# Side-chain swaps in a nanobody designed against a Pseudomonas DUF3757 protein

The target is a DUF3757 domain-containing protein from Pseudomonas.

Target sequence: MTMEIKKVSAGIIAMLAVVGNAYATTMTCPAVASISQTKEGSGYAYVASAPDAKRWVGENPMAADDDLKKVHFKMASIQKEFVACDYEGKDDAAVRMSLKVMAKPVGKAWTGSICKNVSESVCTFE

Starting nanobody, numbered sequentially along the chain: QVQLVESGGGLVQPGRSLRLSCAASGYDEFREGSAWYRQAPGKQRELVASIKPRNTKLYADSVKGRFTISRDNGKNTVYLQMNSLKPEDTAVYYCNVLFIGYWGQGTQVTVSS

Backbone model:
């Protein structure tokens, strides 16, 4: 790409600016299928994509390589500076992911800052 | 705000015991598991012990048989009982909530004659 437009710096054209209106993005916890794992120490680290180039992250030093195949969404929790997502399954499999954002619950599925559901798509927040 | 507070460290002679405590507030961090780590000067932080929700426990080989991790769900507190302490156990000990990377400020354990 002729990105080196360095000269043109068109940049100036700030035009880039951009962007449309700033709307709050409605989010949910990541689906299990979207979570990636990487071996780390004696266990695993977990990552999933989030809006605005952010990432859900987690780690478990006791995790087995097949824990992700065993877990299902259990609940979302909104805290002051982050959201946590909990997944549990058989054989003591457990995954927790967090995203560092300040969020508010959206929708009727929440009891205070906790949303327990079989599907993460029900526990929405902004 | 979530906080983890470690306590119970100190200076002791080899062969003695200490009990470390980790108290949590602001979030039920121990429901999904907890761990103790330690970091000696100039070394990387290493896992010492961890406990899963169903009370499954894991220990580093260097402390197995001497250290015991336990949990008091009613007080959101995790303990590390450290027996038969050795100079090699000298380190800052940290409590961690598994899965989300939160660290406490640590408590110093020094074992020397």
């Amino acid at each position: 790409m002729t990105m080196e437009i360095k000269k043109v710096s068109a940049g100036i054209i700030a035009m880039l600016a951009v962007v449309g209106n700033a709307y709050a993005t409605t989010m949910t916890c990541p689906a299990v299928a979207s979570i990636s794992q990487t071996k780390e120490g004696s266990g695993y680290a977990y990552v999933a994509s989030a809006p605005d180039a952010k990432r859900w992250v987690g780690e478990n030093p006791m995790a087995a390589d097949d824990d992700l195949k065993k877990v299902h969404f259990k609940m979302a929790s909104i805290q002051k500076e982050f959201v946590a997502c909990d997944y549990e399954g058989k054989d003591d499999a457990a995954v927790r992911m967090s995203l560092k954002v300040m969020a508010k619950p959206v929708g009727k599925a929440w009891t205070g800052s906790i949303c327990k559901n079989v599907s993460e798509s029900v526990c929405t927040f902004e | 705000q979530v906080q983890l507070v470690e306590s119970g460290g100190g200076l002791v002679q080899p062969g003695r015991s200490l009990r470390l405590s980790c108290a949590a507030s602001g979030y039920d961090e121990f429901r999904e598991g907890s761990a103790w780590y330690r970091q000696a000067p100039g070394k990387q932080r290493e896992l010492v012990a961890s406990i899963k929700p169903r009370n499954t426990k894991l220990y580093a080989d260097s402390v197995k048989g001497r250290f015991t991790i336990s949990r008091d769900n009613g007080k959101n507190t995790v303990y590390l009982q450290m027996n038969s302490l050795k100079p090699e156990d000298t380190a800052v000990y940290y409590c961690n909530v598994l899965f989300i990377g939160y660290w406490g400020q640590g408590t110093q354990v020094t074992v020397s004659s």

All structures and outcomes here are computed predictions, not experimental measurements.

## Variant 1: Lys52 to Thr

Can a short polar side chain replace this CDR2 lysine?

Prediction: The variant ranks lower than the starting design, which remains the reference. Lys52 lies against the target's Met62 and Asp92, plausibly offering a hydrocarbon stem to one and positive charge to the other. With threonine, the complex cannot be modelled reliably.

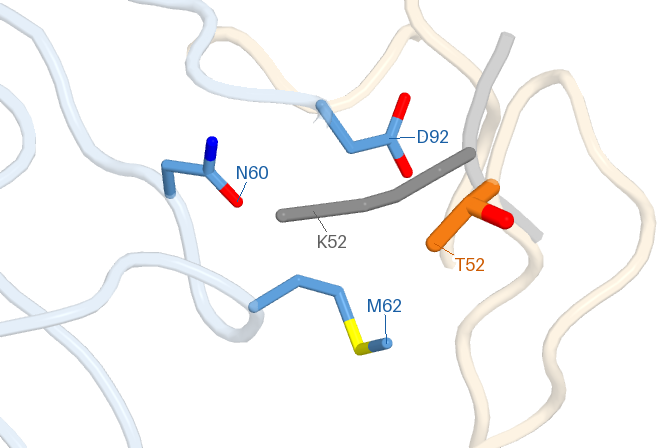
Lys52 to Thr, with the old side chain in gray, the new one in orange and the target's Asn60, Met62 and Asp92 in blue. These views use one predicted model apiece and draw its polar contacts as dashes; the text counts only contacts that most of the models share.

## Variant 2: Glu32 to Phe, Thr56 to Ser

What comes of an aromatic ring in CDR1 and a smaller side chain in CDR2?

Prediction: This pair ranks higher and becomes the reference. Glu32 holds a negative charge near the target's acidic Asp86 and Glu88. Phe32 instead rests against both, along with Ala94, Val95 and Arg96. Ser56 gives up threonine's contact with the target's Met62 and its hydrogen bond to Asp92. Relief of charge repulsion is a plausible explanation, although neither swap is tested alone.

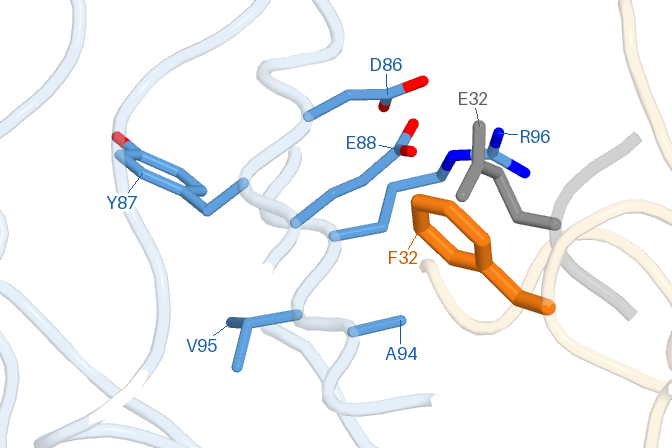
Glu32 to Phe, near the target's Asp86, Glu88, Ala94, Val95 and Arg96.

## Variant 3: Lys52 to Thr

How does the same CDR2 swap fare in the new reference?

Prediction: It ranks far lower. Lys52 now touches only the target's Met62, yet replacing it again leaves the binding pose uncertain. That contact alone hardly explains so large a drop.

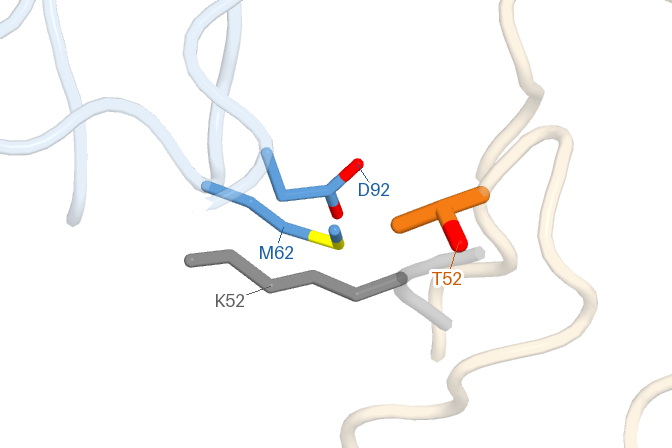
Lys52 to Thr, beside the target's Met62 and Asp92.

## Variant 4: Asp28 to Leu

Does it matter whether this CDR1 position is acidic or hydrophobic?

Prediction: The ranking is about level, so Asp28 stays. Aspartate only grazes the target's Arg96, and leucine only brushes its Gln79. The position seems too peripheral for this change to count.

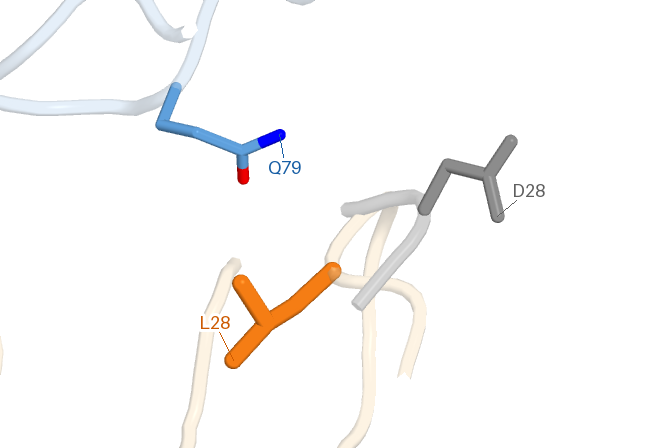
Asp28 to Leu near the target's Gln79, with the old binder laid onto the new pose.

## Variant 5: Tyr27 to Glu, Leu98 to Ala

What happens with an acid in CDR1 and a trimmed side chain in CDR3?

Prediction: Together they rank lower. Tyr27 spreads over the target's Met75, Ser77, Ala84 and Arg96 and hydrogen-bonds to Asp86, whereas Glu27 finds no lasting partner. Ala98 touches the target's Arg96 but lacks the backbone hydrogen bond seen with leucine. Losing the tyrosine's broad footprint is a likely cost, though the two effects cannot be separated.

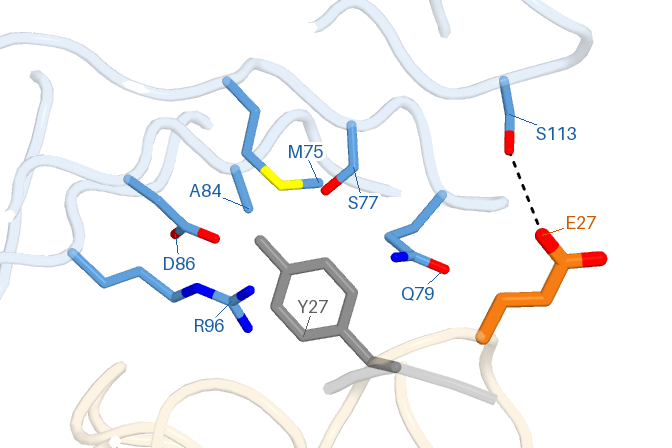
Tyr27 to Glu, among the target's Met75, Ser77, Ala84, Asp86 and Arg96.

## Variant 6: Phe99 to Leu

Can leucine stand in for this CDR3 ring?

Prediction: Leucine ranks lower than the reference. Both residues make a backbone hydrogen bond with the target's Glu59 and lie against Pro61, and leucine also reaches Asn60. The contacts do not account for the drop.

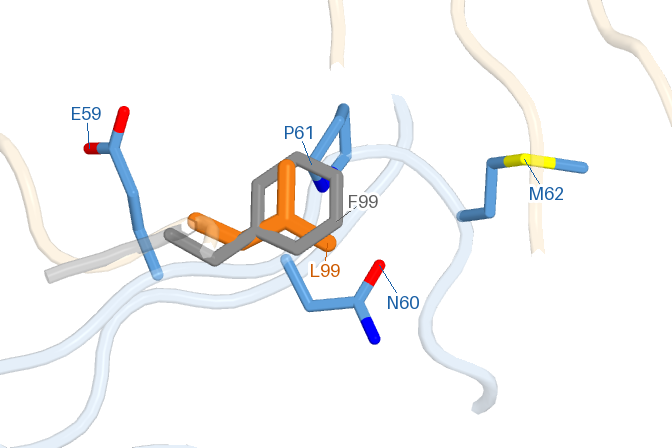
Phe99 to Leu, alongside the target's Glu59, Asn60 and Pro61.

## Variant 7: Tyr27 to Phe, Phe32 to Trp, Phe99 to Tyr

Are the aromatic residues interchangeable?

Prediction: The combination ranks lower, with no dependable pose. Phe27 lacks the hydroxyl that can bond to the target's Asp86, Trp32 brings extra bulk to the site by Glu88 and Ala94, and Tyr99 adds a polar tip to the ring that sat by Pro61. Any of these could be responsible.

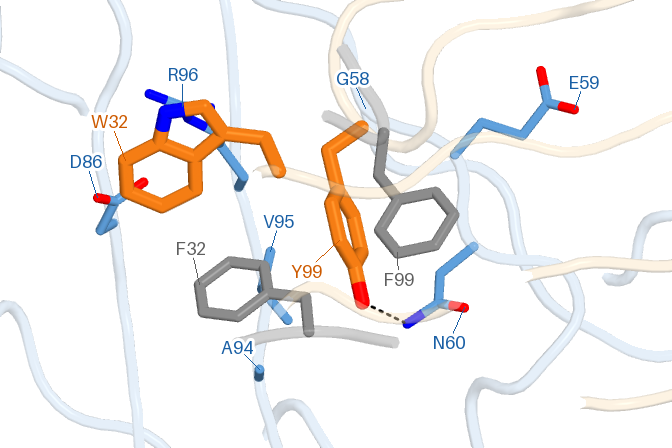
Phe99 to Tyr and Phe32 to Trp, with the target's Glu59, Asn60, Asp86, Ala94 and Arg96.

## Variant 8: Asp28 to Leu, Asn96 to Ser

What if two residues at the rim of the interface change together?

Prediction: A lower ranking results, and the docking becomes uncertain. In the reference, the binder's Asp28 skims the target's Arg96, and its Asn96 skims the target's Glu59. Since Leu28 alone is neutral, suspicion falls on Ser96 or the pairing, perhaps through a change in CDR3 shape.

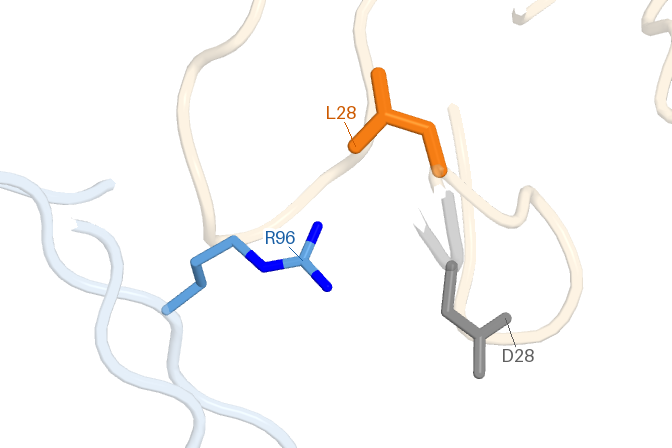
Asp28 to Leu near the target's Arg96, with the variant laid onto the earlier design's pose.

## Variant 9: Gly101 to Pro

How does CDR3 respond when flexible glycine becomes rigid proline?

Prediction: Proline ranks higher, giving a new reference. Gly101 has no consistent contact, while Pro101 nestles against the target's Phe82 and Ser98. The loop also rearranges: the binder's Phe99 and Ile100 lose backbone hydrogen bonds to the target's Glu59 and Ser98, respectively. Added nonpolar surface and a stiffer backbone may outweigh those losses.

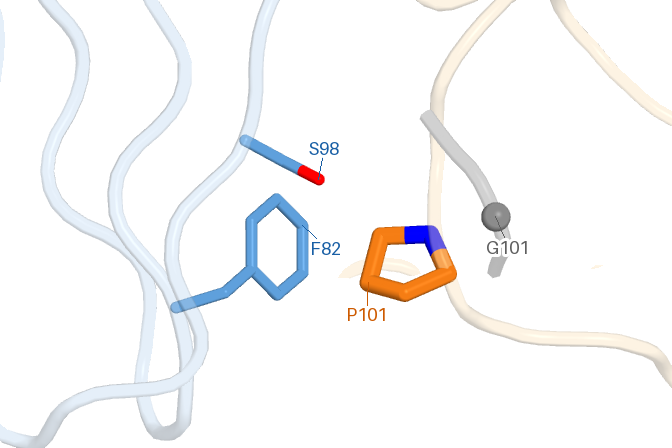
Gly101 to Pro, next to the target's Phe82 and Ser98.

## Variant 10: Leu98 to Phe, Phe99 to Arg

Do a ring and a positive charge suit these neighboring CDR3 positions?

Prediction: The variant ranks lower. Phe98 touches the target's Asn60 and Pro61, just as leucine does. Arg99 forms a salt bridge with the target's Glu59 but gives up phenylalanine's contacts with Tyr46, Asn60, Val95 and Arg96. The binder's Tyr27 also loses its hydrogen bond to the target's Asp86. The new charge pair apparently cannot make up for all this.

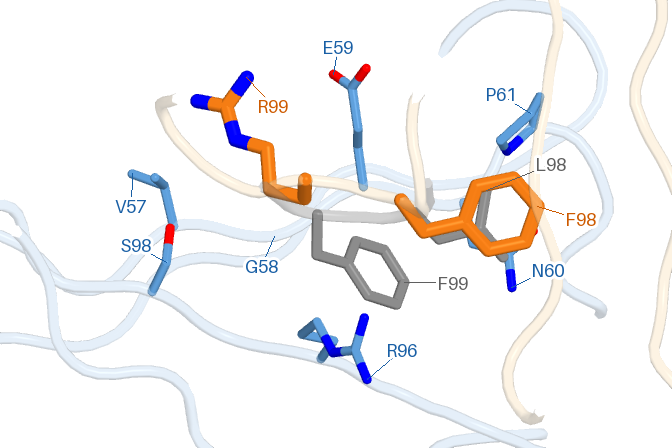
Phe99 to Arg and Leu98 to Phe, along the target's Val57, Gly58, Glu59, Asn60 and Pro61.

## Variant 11: Phe32 to Leu

Does this CDR1 position need to be aromatic?

Prediction: Leucine ranks about the same, and the reference keeps Phe32. Both side chains cover the target's Asp86, Glu88, Ala94 and Arg96. This suggests that an uncharged, hydrophobic group is enough here.

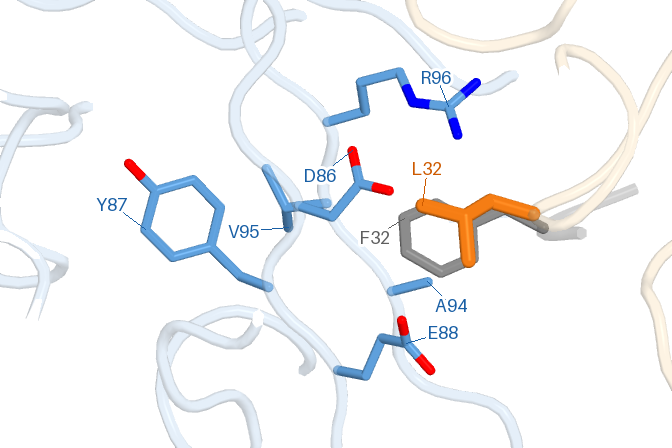
Phe32 to Leu, facing the target's Asp86, Glu88, Ala94 and Arg96.

## Variant 12: Ser50 to Glu, Pro53 to Tyr, Tyr102 to Asn

What follows from larger residues in CDR2 and a smaller one in CDR3?

Prediction: These swaps rank far lower, and no trustworthy pose emerges. Ser50 sits against the target's Met62, Pro53 just reaches Asp92, and Tyr102 leans on Phe82. A charge beside methionine, a loosened CDR2 backbone or the missing aromatic contact could each contribute.

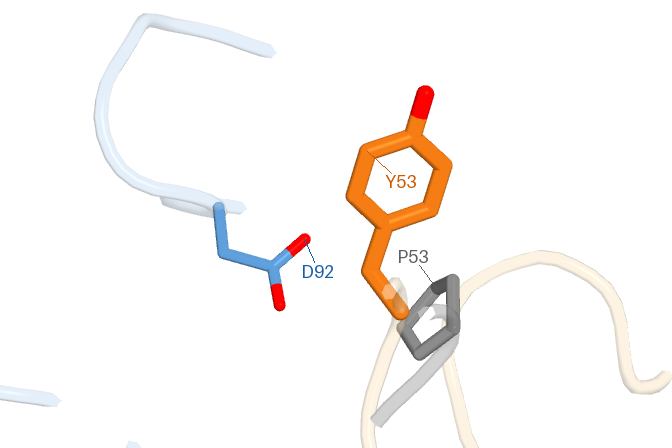
Pro53 to Tyr near the target's Asp92, with the variant laid onto the earlier design's pose.

## Variant 13: Ser50 to Gln, Ser56 to Tyr

What does enlarging two CDR2 serines do?

Prediction: The design ranks far lower. Gln50 still meets the target's Met62, but Tyr56 loses even serine's faint contact with it. The binder's Lys52 and Tyr27 also lose hydrogen bonds, to the target's Met62 backbone and Asp86 respectively. The extra bulk may shift the whole nanobody, though neither swap can be singled out.

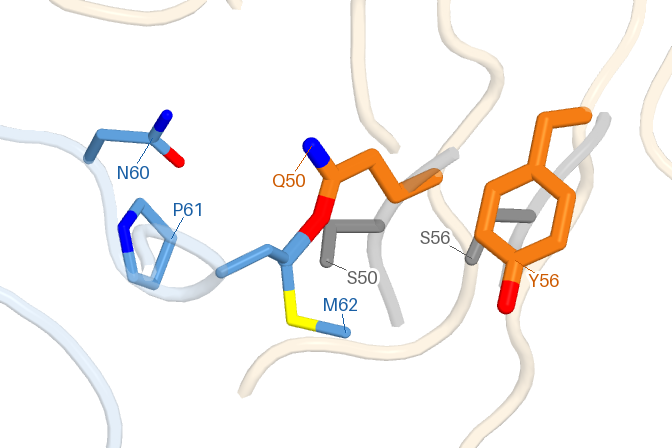
Ser50 to Gln and Ser56 to Tyr, around the target's Asn60, Pro61 and Met62.

## Variant 14: Arg54 to Ser

How does a small hydroxyl compare with arginine in CDR2?

Prediction: Serine ranks higher and is carried into the reference. Arg54 forms a salt bridge with the target's Asp92, which Ser54 replaces with a hydrogen bond. In CDR3, the binder's Phe99 regains its backbone bond with the target's Glu59, and Pro101 moves from the target's Phe82 and Ser98 to Val57. A short side chain may engage the Asp92 loop at less cost in flexibility than a long arginine.

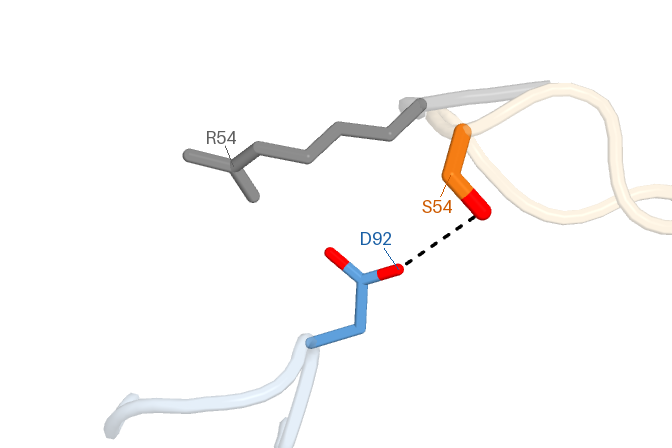
Arg54 to Ser, opposite the target's Asp92.

## Variant 15: Lys52 to Thr, Leu98 to Asn

How does threonine in CDR2 combine with a polar residue in CDR3?

Prediction: The pair ranks lower. Thr52 keeps the contact with the target's Met62, and Asn98 keeps the backbone hydrogen bond to its Arg96. Next door, the binder's Phe99 loses its backbone bond with the target's Glu59. The contacts at the swapped positions leave the decline unexplained.

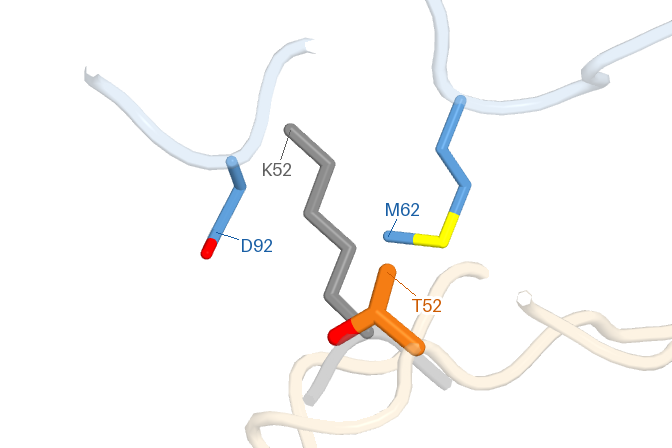
Lys52 to Thr, close to the target's Met62 and Asp92.

## Variant 16: Lys52 to Thr, Ile100 to Gly

What if Thr52 comes with the removal of a CDR3 side chain?

Prediction: This version ranks lower than the reference. Thr52 touches the target's Met62 and even hydrogen-bonds to Asp92. Gly100, however, retains none of isoleucine's contacts with the target's Phe82, Arg96 and Ser98. That gap probably hurts, but Thr52 has also ranked lower by itself.

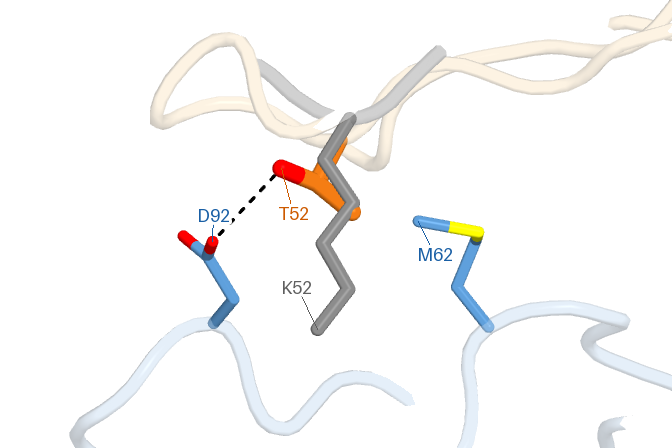
Lys52 to Thr, with the target's Met62 and Asp92.

## Variant 17: Ile100 to Asp

Can an acid take isoleucine's place near the target's Arg96?

Prediction: Aspartate ranks lower. It still touches the target's Phe82, but loses Arg96 and Ser98 and forms no salt bridge. As the glycine variant also hints, the site seems to favor hydrophobic bulk.

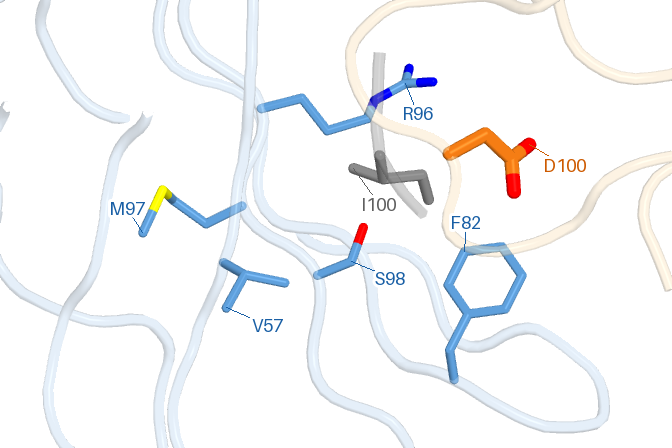
Ile100 to Asp, near the target's Phe82, Arg96 and Ser98.

## Variant 18: Phe32 to Leu, Phe99 to Ile, Tyr102 to Thr

What happens when three aromatic residues give way to smaller, branched ones?

Prediction: The trio ranks higher and becomes the reference. Leu32 holds phenylalanine's contacts with the target except Val95. Ile99 rests on the target's Glu59, without the backbone bond or the contacts with Asn60 and Pro61. Thr102 only grazes the target's Phe82, where tyrosine sat firmly. Meanwhile, the binder's Pro101 returns to that ring, and its Leu98 settles against the target's Asn60 and Arg96. CDR3 may fit better overall, but no single swap can take the credit.

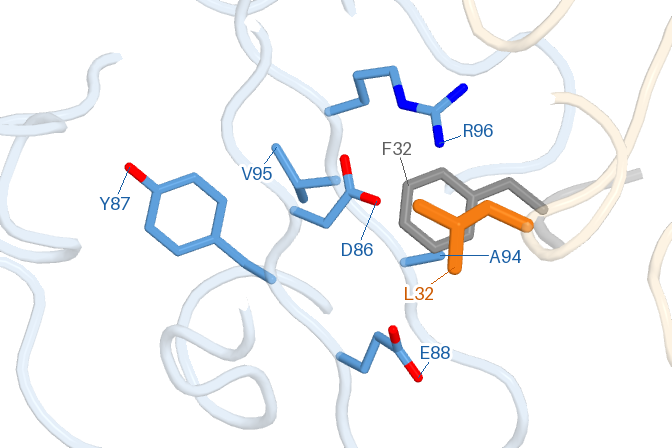
Phe32 to Leu, against the target's Asp86, Glu88, Ala94 and Arg96.

## The best design

Variant 18 is the best overall, ranking far higher than the start with a confidently predicted interface. It carries Glu32 to Leu, Arg54 to Ser, Thr56 to Ser, Phe99 to Ile, Gly101 to Pro and Tyr102 to Thr.

Its sequence: QVQLVESGGGLVQPGRSLRLSCAASGYDEFRLGSAWYRQAPGKQRELVASIKPSNSKLYADSVKGRFTISRDNGKNTVYLQMNSLKPEDTAVYYCNVLIIPTWGQGTQVTVSS

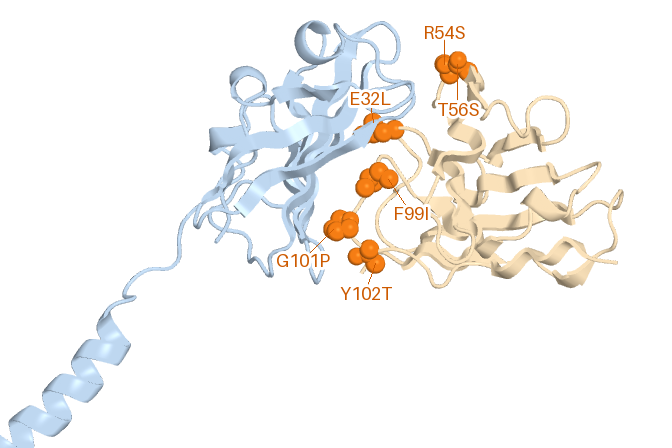
The whole final complex, with the target in pale blue, the binder in pale orange and side chains that differ from the start as orange spheres.

## What this target wants from a binder

In CDR1, the predictions favor tyrosine at 27, lying over the target's Met75 and Ser77 and hydrogen-bonding to Asp86. Position 32 suits leucine or phenylalanine against the target's Asp86, Glu88, Ala94 and Arg96. Charges sit alongside: the binder's Arg31 pairs with the target's Asp86 and Glu88, and its Glu29 with Arg96, though neither is varied here.

In CDR2, they favor Ser50 and Lys52 at the target's Met62, and a short hydrogen-bonding serine at 54 for Asp92. In CDR3, they favor hydrophobic residues: Leu98 and Ile99 along the target's Asn60 and Glu59, and Ile100 and Pro101 on its Phe82. Shape seems to matter at 99, since leucine alone ranks lower and isoleucine is seen only with other swaps.

The predictions argue against threonine at 52 and aspartate at 100. On weaker evidence from combined swaps, they also disfavor acids at 27 and 32, larger residues at 50 and 56, arginine at 99 and glycine at 100.